Mutations in a minibinder against a Bacteroidota periplasmic binding fold protein

The starting design was a helical minibinder of 67 residues, modelled against a type 1 periplasmic binding fold superfamily protein from Bacteroidota.

Target sequence: MNKKLNRLLVIGLVAASVITACKKDKDLVPVPQPVENEPEVITTMKLMFVDSSNASNVYYATFRDPDGDGGTSFDIFDTIILQPNKTWYTSILLLNETVSPIDTVSNDVLEEANDHKFCFTPAGVSATVQITDLDGNGLPVGLQSKWRTSGTGSGTMQVELRHQPGTKDGTCTSGETDISVVFPTKIQ

Starting binder sequence: DENELKLEEDQVILLVRFLGQVMANPKATREEVKEGIEEAIKDYDPKTREKLYRIFYDLASKILESR

The binder's first helix lay across target strands bearing Met48, Val50 and Tyr89. Its N-terminal loop ran beside the target loop containing Asn54 and Ala55, and its third helix reached target Val58. All structures and effects were computed by comparing predicted complexes, and none was measured. Each trial mutated the baseline, meaning the best design up to that point.

1. p.Glu39Thr replaced a second-helix glutamate that only grazed target Lys4. With this mutation, predicted binding stayed about level, and the baseline was kept. The pose shifted, and Thr39 found no lasting contact, suggesting that the glutamate had contributed little.

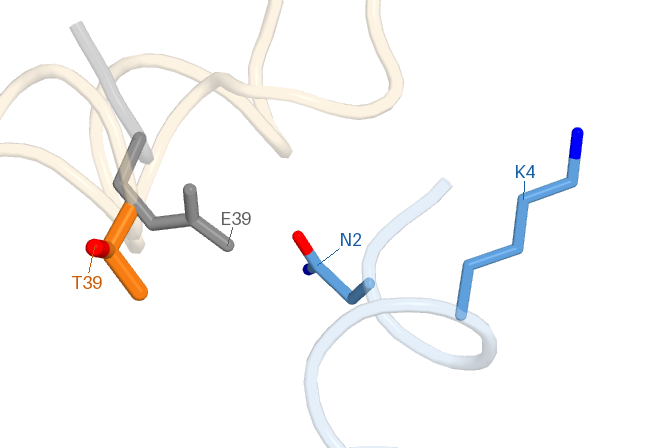
Binder p.Glu39Thr with target Asn2 and Lys4; close-ups show the old side chain in gray, the new one in orange and target residues in blue. Throughout, dashed lines are the polar contacts of just the one model drawn; some don't hold up in repeat predictions, and the text doesn't count them.

2. p.Leu19Gln changed a first-helix leucine that rested on target Met48. The modelled complex was far weaker, and the mutation was dropped. No reliable pose emerged. A polar amide was probably a poor partner for methionine, since burying it costs hydration without supplying a good hydrogen bond.

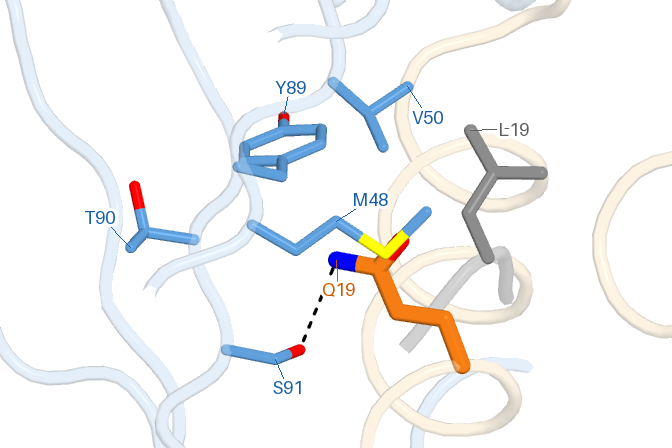
Binder p.Leu19Gln with target Met48, Val50 and Tyr89.

3. p.Leu59Tyr altered the third-helix residue lying against target Val58. The prediction was a greatly weakened interface, so Leu59 stayed. The variant could not be placed with confidence; the larger, rigid ring may not have fitted the space that leucine occupied.

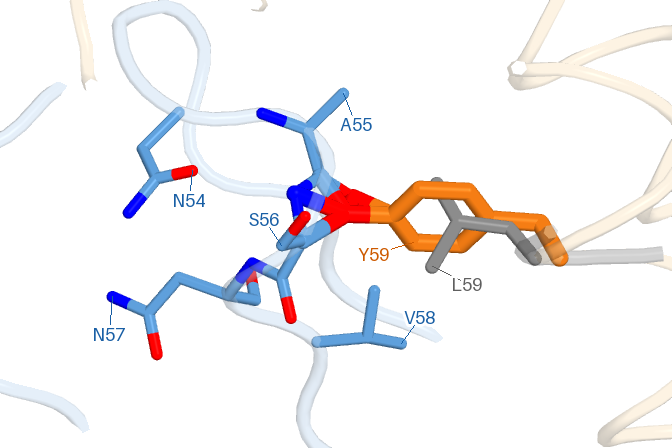
Binder p.Leu59Tyr with target Ser56, Asn57 and Val58.

4. p.Glu2Asp and p.Ile63Thr were tested together. Glu2, in the N-terminal loop, brushed target Ser53, and Ile63, in the third helix, brushed target Tyr60. The binder ended up with far worse predicted binding, and neither change was retained. No dependable pose was obtained, and such faint original contacts did not explain the loss.

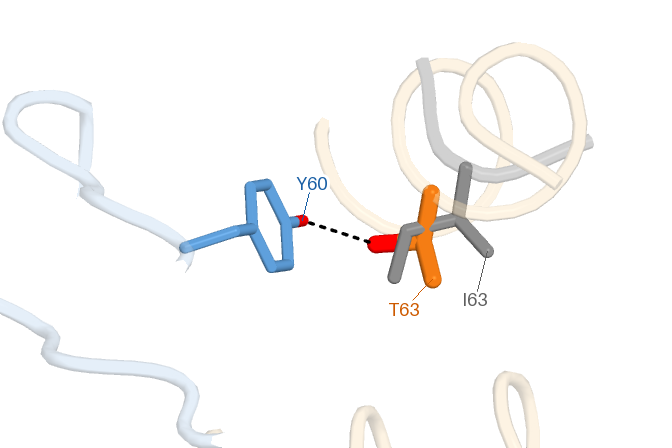
Binder p.Ile63Thr with target Tyr60.

5. p.Leu5Gln and p.Leu7His changed the N-terminal loop. Leu5 lay against target Asn54 and formed a backbone-to-backbone hydrogen bond with target Ala55, which Leu7 also touched. In their presence, computed binding appeared greatly diminished, and both were discarded. The pose became uncertain. Lost nonpolar packing may have unsettled the loop, though neither mutation was tested alone.

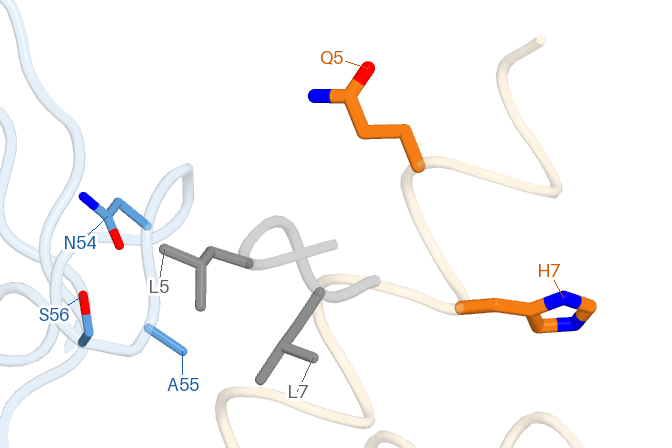
Binder p.Leu5Gln and p.Leu7His, laid onto the earlier pose, with target Asn54, Ala55 and Ser56.

6. p.Ile13Val shortened a first-helix residue resting on target Tyr89, while p.Glu39Pro replaced the glutamate near target Lys4. The prediction for the pair was far worse, leaving the baseline unchanged. There was no credible pose. Valine could have covered the tyrosine less well, or proline could have disrupted the second helix.

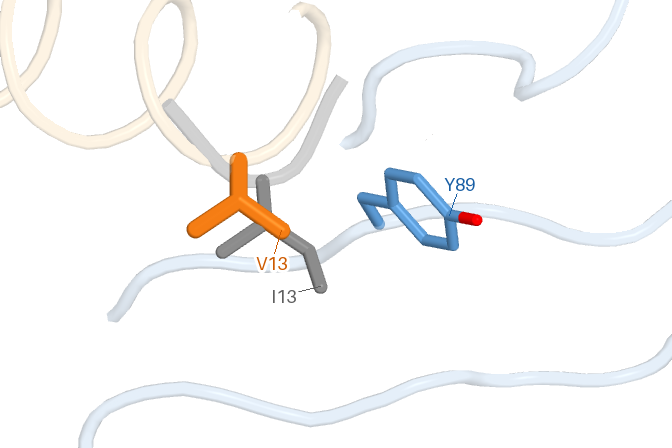
Binder p.Ile13Val with target Tyr89.

7. p.Leu5Asn and p.Lys6Leu replaced the loop leucine beside target Asn54 and Ala55 and a lysine that skimmed target Ser52 and Ser53. With both applied, predicted binding rose, and this variant became the baseline. Asn5 preserved the leucine's contacts and added a hydrogen bond to target Ser56, while Leu6 settled against target Ser53. A short amide plausibly suited this polar loop, but the gain could not be assigned to either mutation.

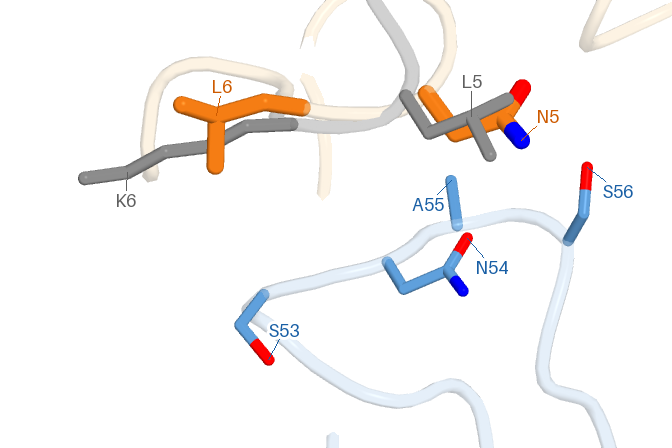
Binder p.Leu5Asn and p.Lys6Leu with target Ser53, Asn54, Ala55 and Ser56.

8. p.Glu9Tyr replaced a first-helix glutamate that lay against target Tyr89, hydrogen-bonded to it and formed a salt bridge with target Lys146. The computed complex was much weaker, so Glu9 remained. No trustworthy pose was found. A neutral tyrosine could not maintain the salt bridge, and its bulk may have crowded the site.

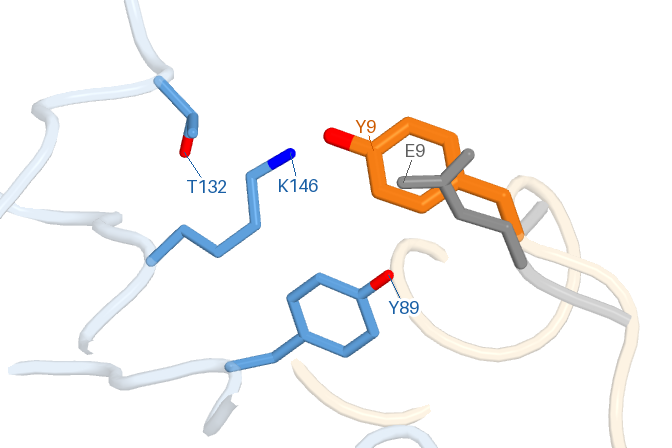
Binder p.Glu9Tyr with target Tyr89, Thr132 and Lys146.

9. p.Val12Phe enlarged a first-helix residue whose only steady partner in the baseline was target Tyr89. The modelled interface strengthened, and the mutation was carried forward. Phe12 reached target Val50, Asp51, Ser52 and Ala55 as well as Tyr89, apparently filling space between the strands and the loop. Binder Val16 also gained contact with target Gln144, while binder Leu7 left target Ala55.

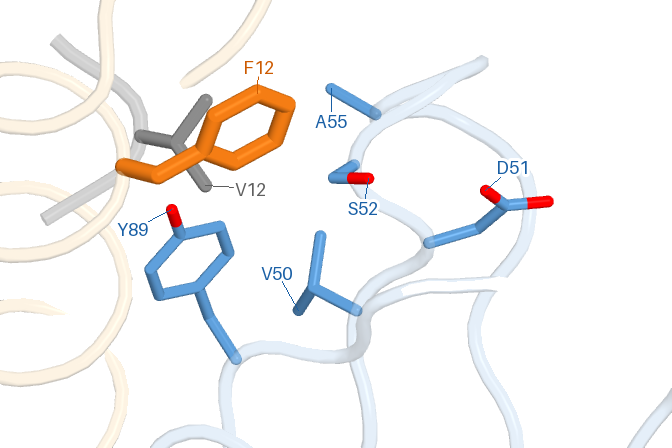
Binder p.Val12Phe with target Val50, Asp51, Ser52, Ala55 and Tyr89.

10. p.Asn5Val was paired with p.Glu39His. In this baseline, Asn5 hydrogen-bonded to target Asn54 and paired with the backbone of target Ala55, whereas Glu39 had no stable partner. The binder was predicted to bind worse, and both mutations were set aside. Val5 retained the packing and backbone pairing but lost the hydrogen bond to Asn54, and binder Ala24 lost its backbone hydrogen bond to target Thr104. These losses may have outweighed new contacts of His39 with target Leu8 and of binder Leu7 with target Ala55.

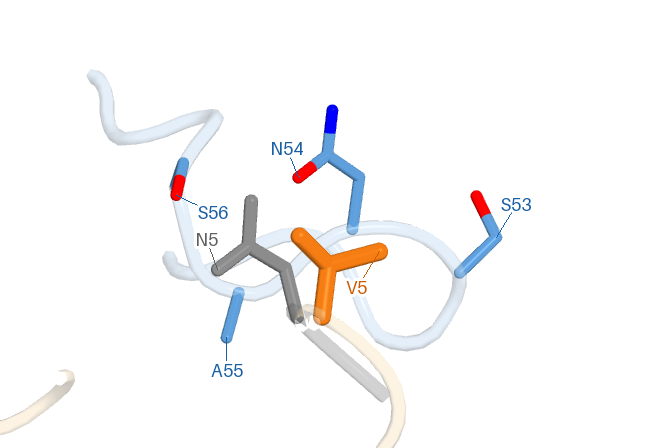
Binder p.Asn5Val with target Ser53, Asn54, Ala55 and Ser56.

11. p.Glu39Val put a nonpolar side chain in place of the unengaged second-helix glutamate. Modelled binding appeared essentially unaffected, and the baseline stood. The pose moved, but Val39 likewise made no persistent contact, which probably explained the indifference.

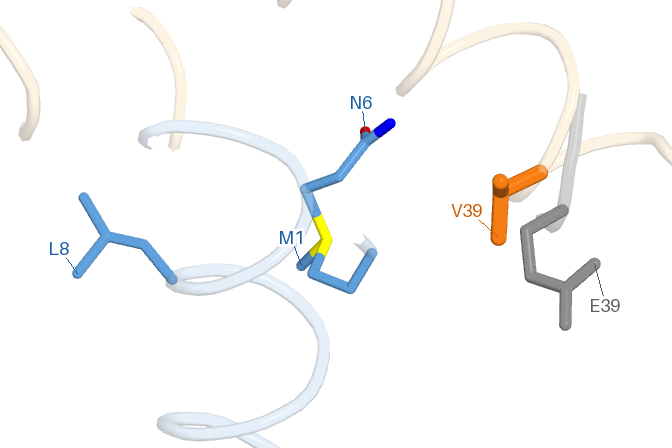
Binder p.Glu39Val with target Met1, Asn6 and Leu8.

12. p.Glu39Arg reversed the charge at the same unengaged position. The prediction showed little difference, and Glu39 was kept. In a shifted pose, Arg39 hydrogen-bonded to the backbone of target Leu28, and binder Ile13 reached target Thr132. The new contacts brought no evident benefit.

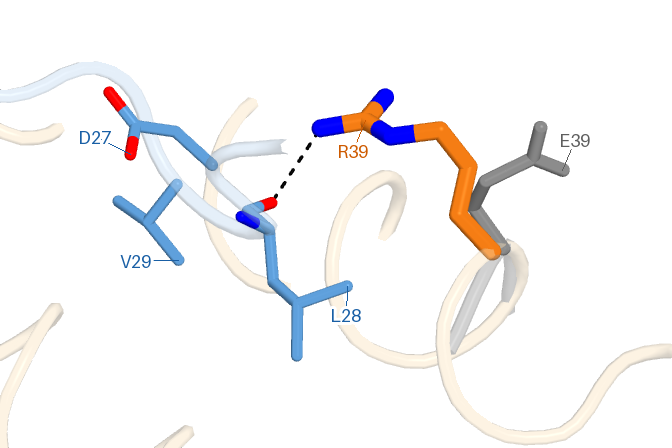
Binder p.Glu39Arg, with the old binder laid onto the new pose, beside target Asp27, Leu28 and Val29.

13. p.Ala24Thr altered the first-helix residue with a backbone hydrogen bond to target Thr104, and p.Tyr44Trp enlarged a loop residue with no regular target contact. Expected binding fell, and neither was adopted. The pose shifted, and Thr24 lay against target Leu93 and Thr104 without that hydrogen bond. Trp44 remained unengaged, while binder Arg17 gained a hydrogen bond to target Gln144. The branched threonine may have displaced the helix end, although an indirect effect of tryptophan remained possible.

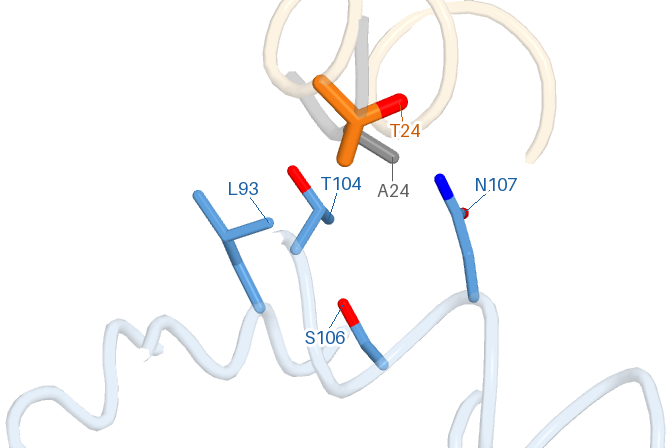
Binder p.Ala24Thr with target Leu93, Thr104, Ser106 and Asn107.

14. p.Asn5Leu and p.Phe12Val restored the starting residues at both positions, replacing the amide bonded to target Asn54 and the ring spanning target Val50, Ala55 and Tyr89. The predicted complex was far weaker, and the baseline was retained. No convincing pose formed. Losing the ring's packing probably contributed, consistent with trial 9, and Leu6 was evidently insufficient to compensate for both reversions.

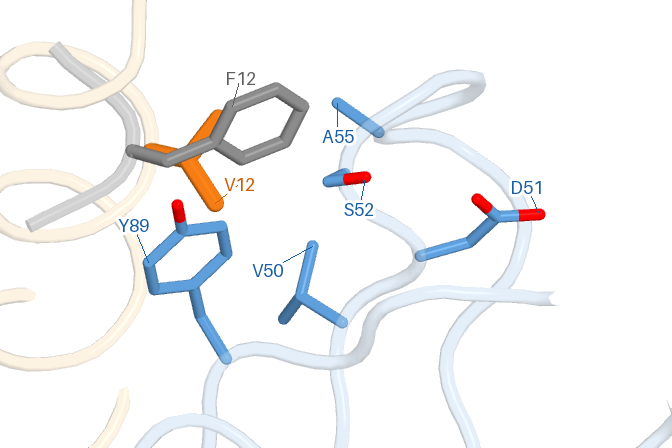
Binder p.Phe12Val with target Val50, Asp51, Ser52, Ala55 and Tyr89.

15. p.Glu9Asp shortened the acid engaging target Tyr89 and Lys146. The computed interface strengthened, and the variant became the baseline. Asp9 preserved the packing, hydrogen bond and salt bridge. Binder Ile13 gained target Thr132, while binder Val16 lost target Gln144. The shorter acid may have made the same interactions at a smaller cost in flexibility.

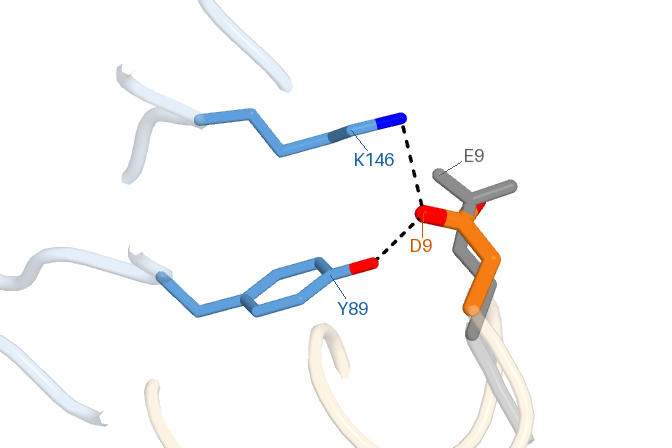
Binder p.Glu9Asp with target Tyr89 and Lys146.

The best design overall combined p.Leu5Asn, p.Lys6Leu, p.Glu9Asp and p.Val12Phe. Its interface was confidently modelled, and its predicted binding was far better than that of the starting design.

Final binder sequence: DENENLLEDDQFILLVRFLGQVMANPKATREEVKEGIEEAIKDYDPKTREKLYRIFYDLASKILESR

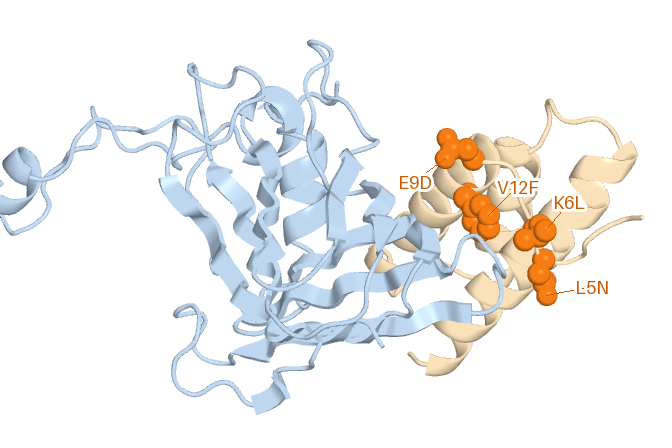
The final complex, with the target in pale blue, the binder in pale orange and side chains differing from the start as orange spheres.

The predictions favored a binder whose first helix covered the target's strands with nonpolar side chains. Phe12 filled the space by target Val50, Ala55 and Tyr89, with binder Ile13, Val16, Leu19 and Met23 extending the cover across target Tyr89, Val50, Met48 and Leu93. Position 9 favored an acid, preferably aspartate, facing target Tyr89 and Lys146. The target's Ser53 to Ser56 loop was best met by binder Asn5 and Leu6, which were introduced only as a pair. Binder Leu59 against target Val58 and the Ala24 backbone bond to target Thr104 completed the preferred arrangement.

The predictions argued against glutamine at binder position 19, tyrosine at 9 or 59, and a small side chain at 12. Combined mutations also cast doubt on changes at 2, 7, 13, 24, 44 and 63, and on proline or histidine at 39, without isolating any of them. Position 39 otherwise tolerated threonine, valine and arginine, with no predicted gain.